Side-chain edits in a nanobody directed at muconolactone delta-isomerase

The starting design is a nanobody that sits against muconolactone delta-isomerase from Cyanophyceae, mainly through its CDR2 and CDR3 loops. All structures and binding effects described here come from computation, and none is an experimental observation.

Target sequence: MQILVIARVKLGIPIEQVLPLITPESVQVWEFYASEQVRQVYYIADMSGAVMLWESESVESVTQELQKLPMVKAGILTCEILPLKSYTGYASLFTQS

Starting design: EVQLVESGGGLVQPGGSLRLSCAASGFTFDEYPMSWVRQAPGKGLEWVATIYALGNRADYVDSVKGRFTISRDNAKKSLYLQMNSLRAEDTAVYYCAAHSFFPLPDGEPFYYRGQGTLVTVSS

Co-folded model of the target and the binder:
């Protein structure tokens, strides 16, 4: 199933704690993408965070995999994890006789 | 060359107001979250406020919330801090900082900080 992850930087984190993690974070995001666990990655336009679309069997699996991210391990990011269902709201528009 | 130049510091009485400005040049200003950080005499750096790249969201340390307002003008490449109801404990050198939590295009650095402007709150 598809699972949306919204990751944002926590308030008040000293930038000196973030700087050494930026490149290792990008390496791990690449590994998720190259292994087809993450299909799309975007920055939030205000540069406060990122959004990832996961292909996974469960929220529990995604939660566990997110711990591989250096910024998650360091307690720098908060993640909101939203399991998704297919949109079917327009299907009834086309079920006429 | 990257420059962040703070101004507007000075001596003010408790309860007074100051407005700090920071002029930025030499980098893509509108792609960076911007922060004010301060350093009181003999103390470490303290984060004061952050305004995100679009200018529509800001976060503050609790001790200044309701008294300080951070703002930015991306067209003028400028950052501001309106400081009201100043207290003696607000005495510090205030630094303008640009930072990113991600790699940026063209290898732009993740962090810049200005040289600071002194704010003294004293009766």
């Amino acid at each position: 199933m598809q699972i949306l992850v919204i990751a944002r930087v926590k308030l008040g984190i000293p930038i000196e704690q973030v700087l050494p993690l930026i490149t290792p974070e990008s390496v791990q995001v690449w590994e998720f993408y190259a292994s087809e666990q993450v299909r799309q990655v975007y920055y939030i336009a205000d540069m406060s965070g990122a959004v990832m679309l996961w292909e996974s069997e469960s929220v529990e699996s995604v939660t566990q995999e997110l711990q591989k991210l250096p910024m998650v391990k360091a307690g720098i990011l908060t993640c909101e994890i939203l399991p998704l269902k297919s949109y079917t709201g327009y299907a009834s528009l086309f079920t006429q006789s | 060359e990257v420059q962040l130049v703070e101004s507007g510091g000075g001596l003010v009485q408790p309860g007074g107001s100051l407005r700090l400005s920071c002029a930025a040049s030499g980098f893509t200003f509108d792609e960076y979250p911007m922060s004010w950080v301060r350093q009181a005499p003999g103390k470490g750096l303290e984060w004061v406020a952050t305004i995100y790249a679009l200018g529509n969201r800001a976060d503050y340390v609790d001790s200044v919330k309701g008294r300080f307002t951070i703002s930015r003008d991306n067209a003028k490449k400028s950052l501001y801090l309106q400081m009201n109801s100043l207290r003696a404990e607000d005495t510090a050198v205030y630094y303008c900082a640009a930072h990113s939590f991600f790699p940026l295009p063209d290898g732009e650095p993740f962090y810049y900080r200005g040289q600071g402007t002194l704010v003294t709150v004293s009766s």

Residues are numbered sequentially along each chain, with no antibody scheme, and edited positions always belong to the binder. CDR2 lies along target loop residues A45 to S48, where binder A53 and target D46 share a backbone hydrogen bond. CDR3 covers a largely nonpolar surface that includes target I15, V18, L19 and I22 in helices and V9, Y43 and G49 in strands. Each mutant is made from and compared with the working design, the best so far, which at first is the starting design.

The first mutant, P to F at position 33 in CDR1 with S to N at position 100 in CDR3, is a poorer predicted binder. F33 keeps the proline's contact with target M47 and adds V9 and L11, while position 100 still only grazes the target. Binder N56 gains a hydrogen bond to target D46, but binder A53 loses its backbone bond there, suggesting that the added bulk shifts CDR2.

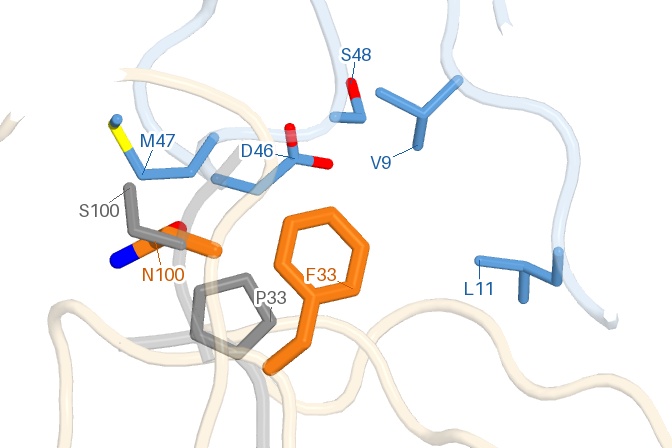
P to F at position 33 and S to N at position 100, with old side chains gray, new ones orange and target V9, L11, D46 and M47 blue. These views use one predicted model apiece and draw its polar contacts as dashes; a bond that most other predictions lack is treated as absent in the text.

Combining P to R at position 103 with F to G at position 110, both in CDR3, leaves predicted affinity about the same, and the edits are not kept. R103 retains the contact with target I22 and the backbone hydrogen bond to Y43, and adds a bond to target T23. G110 gives up the ring's contacts with target L19 and I22. Gain and loss may cancel, or both may matter little.

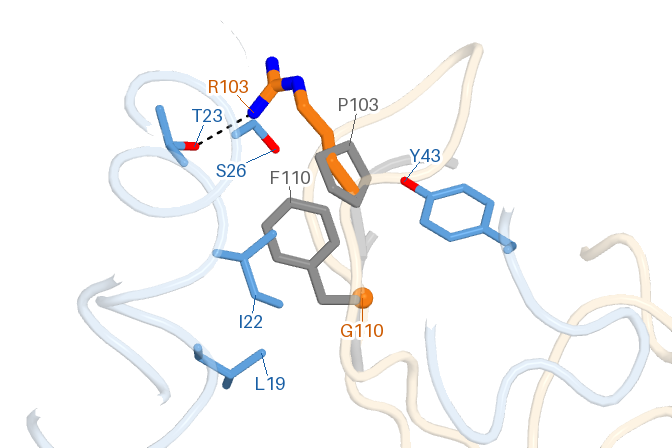
P to R at position 103 and F to G at position 110, beside target L19, I22, T23 and Y43.

With F to N at position 101 and F to W at position 102, predicted affinity falls. In this stretch of CDR3, N101 holds target V9 but lets go of I15 and V18, and W102 trades target M47 for A7, A50 and L77. The larger ring's reach may not compensate for a small polar neighbour on a nonpolar surface.

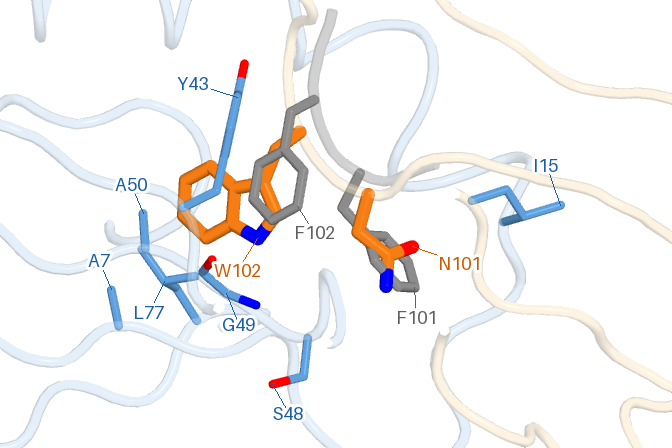
F to N at position 101 and F to W at position 102, near target A7, I15, Y43 and L77.

The mutant carrying H to F at position 99 and P to N at position 103 is predicted to bind more tightly and becomes the working design. Where the CDR3 histidine touches only target I15, F99 also reaches V18 and L19, aliphatic side chains that suit a nonpolar ring. N103 exchanges contact with target I22 for a hydrogen bond to S26 and keeps the backbone bond to target Y43. Either edit could supply the gain.

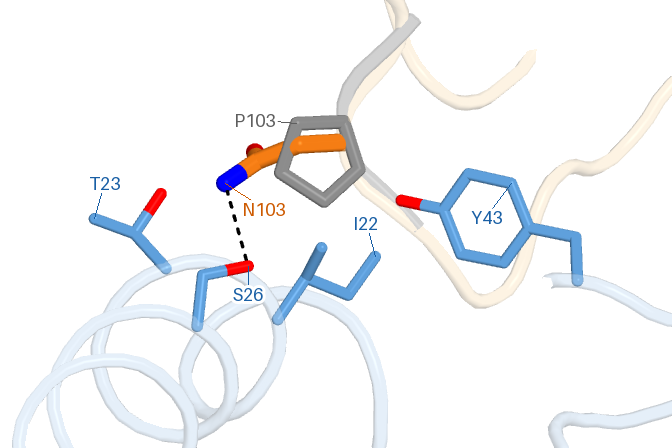
P to N at position 103, with target I22, T23, S26 and Y43.

Together, A to R at position 53 and Y to G at position 111 are expected to hurt greatly. In the working design, A53 of CDR2 fits against target D46 and M47, and Y111 of CDR3 rests on target I15. The mutant cannot be placed reliably on the target, so its contacts are unknown. Crowding by arginine and loss of the tyrosine ring are both possible causes.

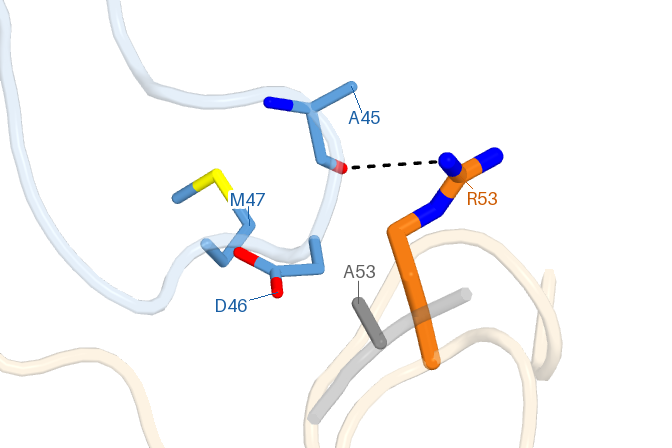
A to R at position 53, next to target A45, D46 and M47.

After F to W at position 101 and F to V at position 110, predicted affinity rises sharply, and both edits are carried forward. F101 touches target V9, L11, V18 and I76, whereas W101 keeps only V9 and L11 of these. V110 stays on target I22 but leaves L19. These losses do not explain the gain, although the broad indole ring may fit its remaining partners more closely.

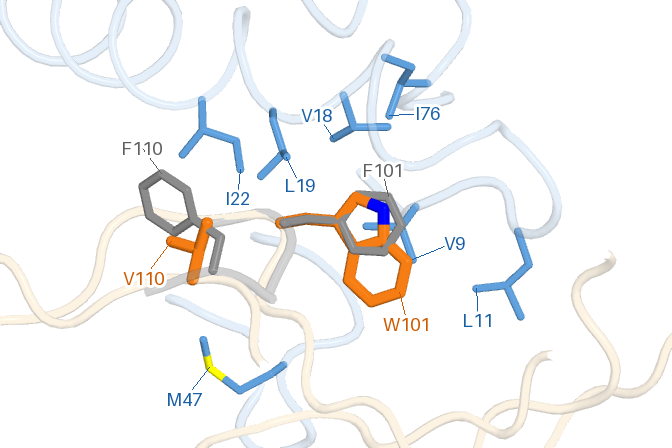
F to W at position 101 and F to V at position 110, among target V9, L11, V18, L19 and I22.

Pairing L to N at position 54 with V to M at position 110 gives a far poorer predicted binder. In CDR2, N54 keeps target D46 but loses the leucine's contact with A45, and binder A53 parts from target M47. M110 has no stable contact to replace the valine's with target I22. Nonpolar contact thins in both loops, which probably contributes to the drop.

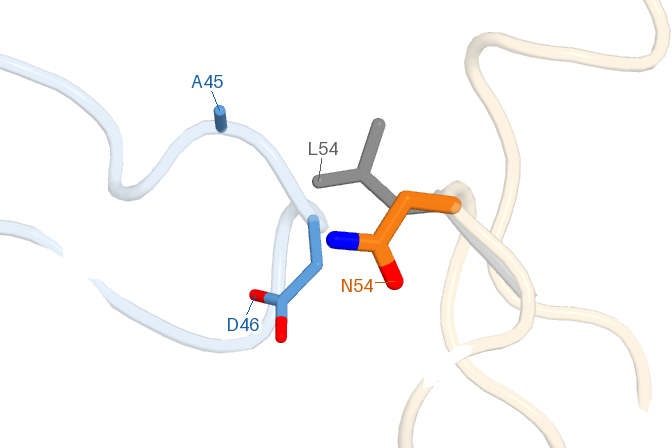
L to N at position 54, beside target A45 and D46.

The mutant with Y to F at position 52 and N to P at position 103 outperforms the working design in silico and replaces it. F52 in CDR2 meets the same target residues as the tyrosine: V9, L11, D46 and S48. Nearby, target D46 gains a hydrogen bond from binder N56 and a salt bridge from binder R57. The restored proline keeps target I22 but gives up hydrogen bonds to T23, S26 and Y43. Removing the hydroxyl may let CDR2 settle better, though proline could also help by stiffening CDR3.

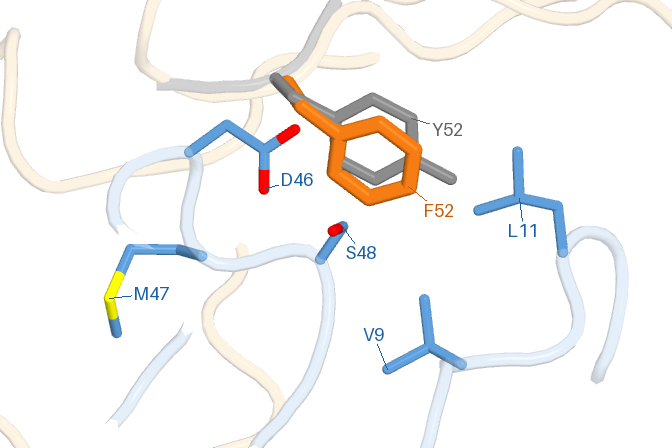
Y to F at position 52, with target V9, L11, D46 and S48.

Binding is predicted to be weaker with F to L at position 99 and W to M at position 101. F99 spans target I15, V18, L19 and I22, while leucine reaches only I15. M101 swaps target L11 for I76, and binder R57 loses its bonds to target D46 and S48. Both new side chains are hydrophobic, so ring size and shape seem to matter as well.

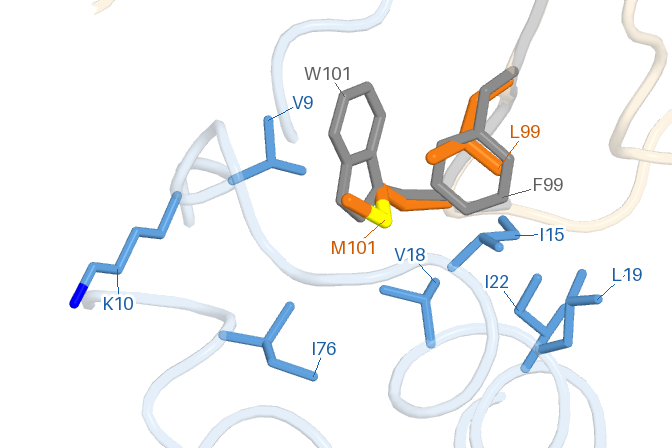
F to L at position 99 and W to M at position 101, near target V9, I15, V18, L19 and I76.

Predicted affinity falls steeply with F to V at position 99 and F to D at position 102. V99 retains only target I15. The ring of F102 lies against target V9, Y43, M47 and G49, but the aspartate finds no lasting partner. Burying a carboxylate on a nonpolar surface is costly, which may add to the loss of both rings.

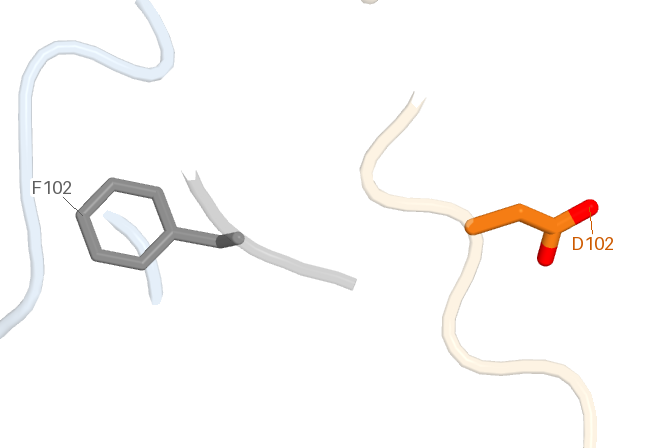
F to D at position 102, with the old binder laid onto the new pose and no target residue near enough to draw.

A CDR2 mutant, F to T at position 52 with R to E at position 57, underperforms badly in silico. T52 keeps target D46 but loses V9, L11 and S48. E57 forms a salt bridge with target R8, relieving a like-charge pairing, yet creates another with target D46, the arginine's former partner. The charge reversal appears to move the repulsion elsewhere, while the smaller threonine covers less surface.

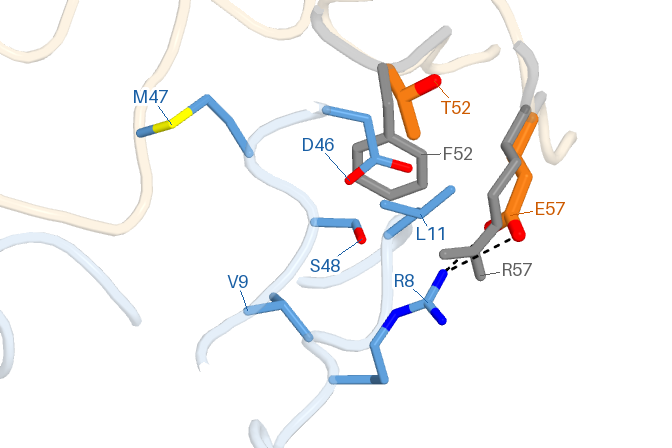
F to T at position 52 and R to E at position 57, with target R8, V9, L11 and D46.

Introducing F to Y at position 99 and F to Y at position 102 is expected to hurt severely. Y99 hydrogen-bonds to the backbone of target I13 but loses L19 and I22, and Y102 loses target V9 and M47. The hydroxyls plausibly draw the rings away from their nonpolar partners, at a cost the new bond does not repay.

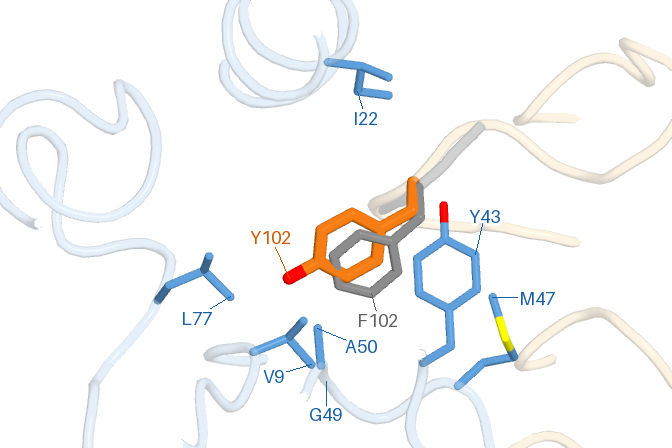
F to Y at position 102, among target V9, Y43, M47 and G49.

The combination of P to F at position 33 and W to Y at position 101 is predicted to bind far more weakly. F33 spreads from target M47 onto V9, L11 and S48. Y101 leaves target L11, reaches I76 and hydrogen-bonds to the K10 backbone. Binder W47 also loses target L11, and binder R57 loses its bonds to target D46 and S48, so the ring at 33 may intrude on its neighbours.

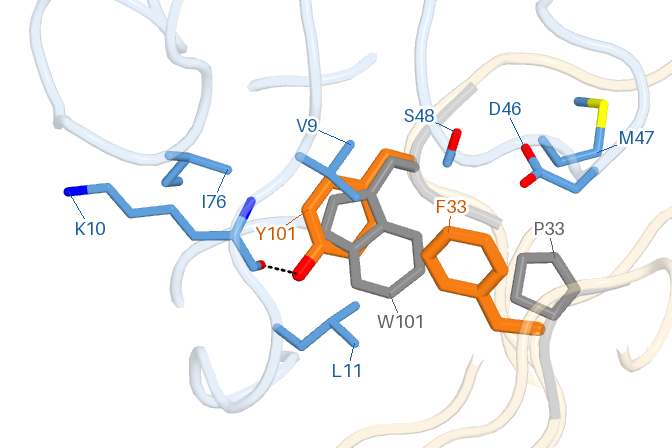
P to F at position 33 and W to Y at position 101, near target V9, K10, L11 and M47.

With L to N at position 54 and P to T at position 103, the result is a poorer predicted binder. T103 replaces the proline's contact with target I22 by hydrogen bonds to S26 and Y43. N54 again loses target A45, binder A53 again leaves target M47, and binder N56 releases target D46. The recurring pattern suggests that leucine helps seat CDR2, though no mutant tests it alone.

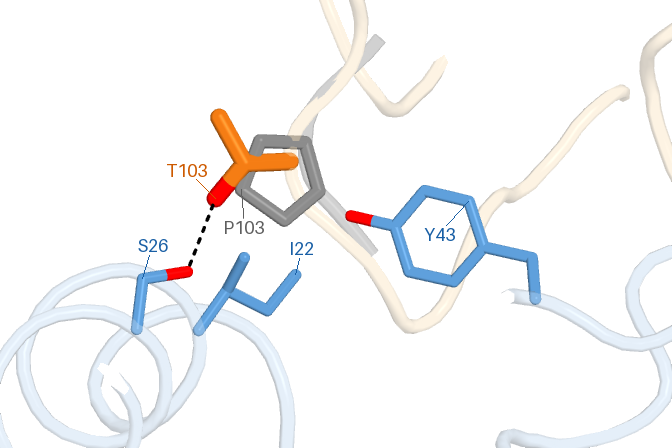
P to T at position 103, beside target I22, S26 and Y43.

A large fall in predicted affinity follows F to R at position 99 with S to P at position 100. R99 bonds to the backbone of target I13 but keeps only I15 of the ring's partners. P100 rests on target I22, which the serine merely brushes. A charged side chain is probably a poor cover for this nonpolar patch, and proline may also strain the loop.

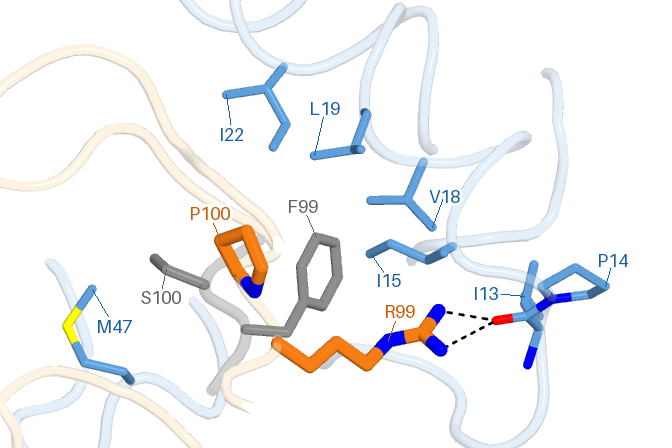
F to R at position 99 and S to P at position 100, with target I13, I15, V18, L19 and I22.

The mutant bearing F to T at position 52 and D to I at position 59 is a much poorer predicted binder. Beforehand, F52 links target V9 and L11 with D46 and S48, while D59 of CDR2 hardly reaches target L11. The modelled complex is too uncertain to show new contacts, but the outcome agrees with the earlier threonine mutant in suggesting that the ring at 52 matters.

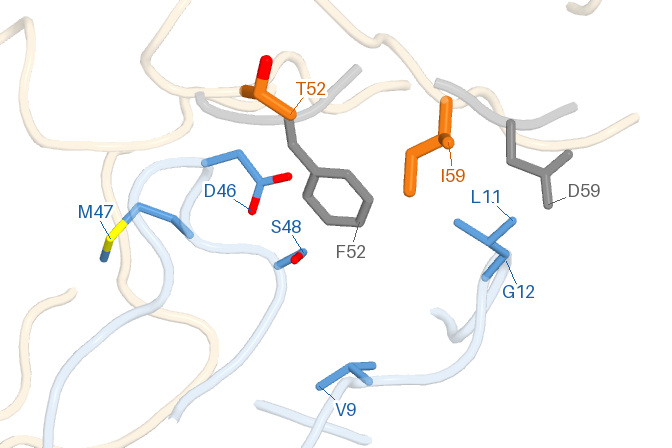
F to T at position 52 and D to I at position 59, near target V9, L11, G12 and D46.

Far weaker binding is predicted for P to L at position 33 with F to Y at position 52. L33 touches target M47 just as proline does. Y52 loses target V9, and binder R57 loses its bonds to target D46 and S48. The salt bridge that appears when the hydroxyl is removed thus disappears on its return, although the bulkier leucine may share responsibility.

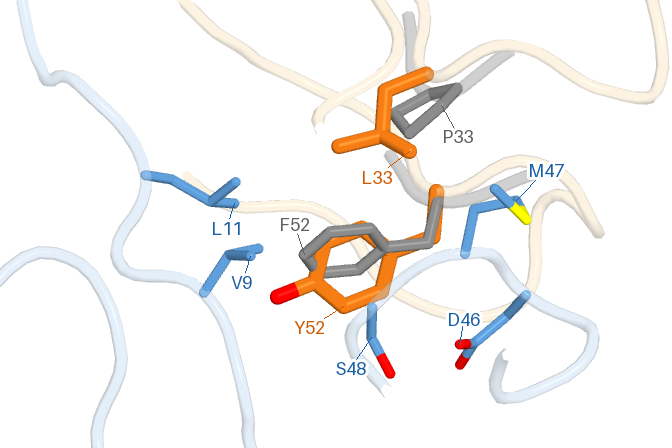
P to L at position 33 and F to Y at position 52, with target V9, L11, D46, M47 and S48.

In CDR3, F to Y at position 102 with L to W at position 104 underperforms in silico. Y102 gains a hydrogen bond to the backbone of target A50 but loses V9. W104 settles on target M47, which the leucine only skims, while binder W101 loses target V18. The added contacts seem not to offset the disturbed fit of the central rings.

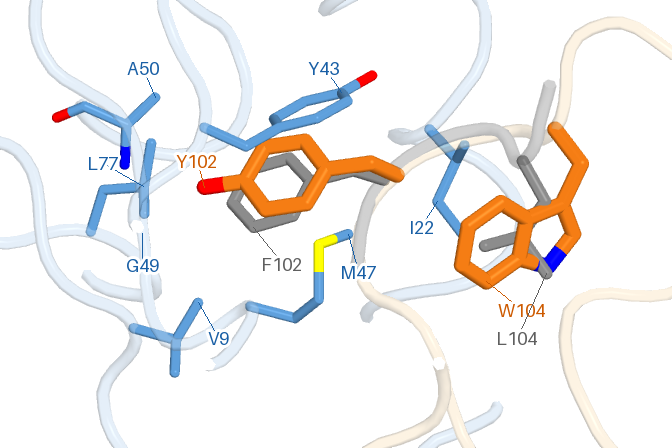
F to Y at position 102 and L to W at position 104, among target V9, Y43, M47 and A50.

Predicted affinity drops markedly with F to W at position 52 and S to V at position 100. W52 trades target L11 for M47, and V100 loses even the serine's faint touch on the target. Target D46 is left without its hydrogen bond from binder N56 or its salt bridge from binder R57, suggesting that tryptophan is too large to preserve this arrangement of CDR2.

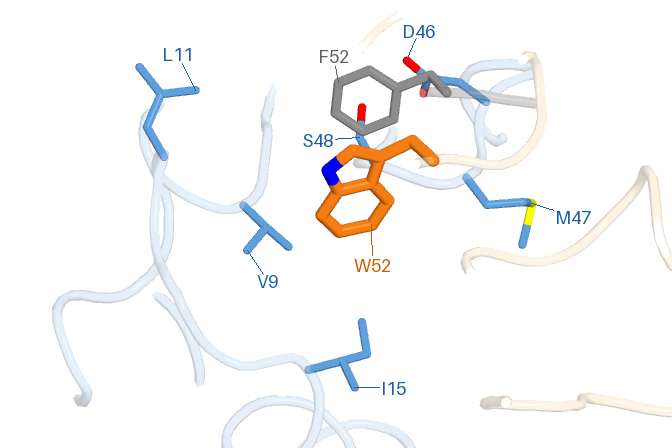
F to W at position 52, beside target V9, L11, D46, M47 and S48.

The best design overall is the working design established by the eighth mutant, a far better predicted binder than the start, with a confidently modelled interface. It carries Y to F at position 52, H to F at position 99, F to W at position 101 and F to V at position 110, with position 103 back at its original proline.

Final design: EVQLVESGGGLVQPGGSLRLSCAASGFTFDEYPMSWVRQAPGKGLEWVATIFALGNRADYVDSVKGRFTISRDNAKKSLYLQMNSLRAEDTAVYYCAAFSWFPLPDGEPVYYRGQGTLVTVSS

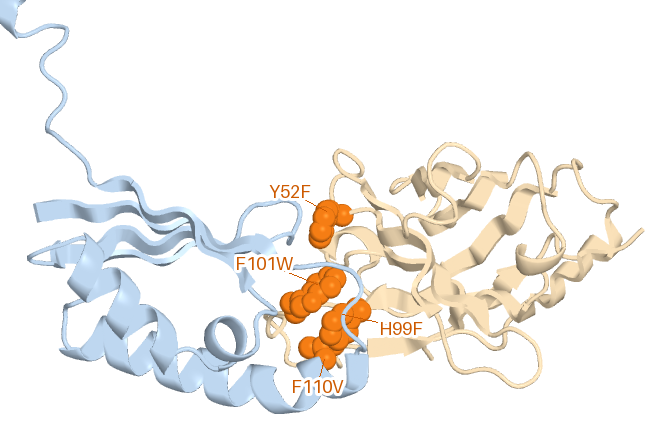
The whole final complex, with the target pale blue, the binder pale orange and side chains that differ from the start as orange spheres.

The predictions favor an interface built on aromatic rings without hydroxyls, although every mutant has paired edits and preferences at single positions are inferences. Binder F99 covers target I15, V18, L19 and I22, binder W101 meets target V9, L11 and V18, and binder F102 lies against target V9, Y43, M47 and G49. Position 52 appears best served by phenylalanine, which bridges target V9 and L11 and the D46 loop. Around target D46, the favored binder residues are a small A53 with its backbone bond, a nonpolar L54, a hydrogen-bonding N56 and a positive R57. Compact nonpolar side chains suit the margins, with binder P33 on target M47 and binder P103 and V110 on target I22, though position 103 also tolerates some polar residues.

The predictions disfavor extra bulk at position 33, asparagine at 54, a smaller or larger side chain at 52, and smaller, charged or hydroxyl-bearing replacements for the rings at 99, 101 and 102. On this target, they favor keeping nonpolar coverage and the bonds around target D46 over adding a hydrogen bond or salt bridge at their expense.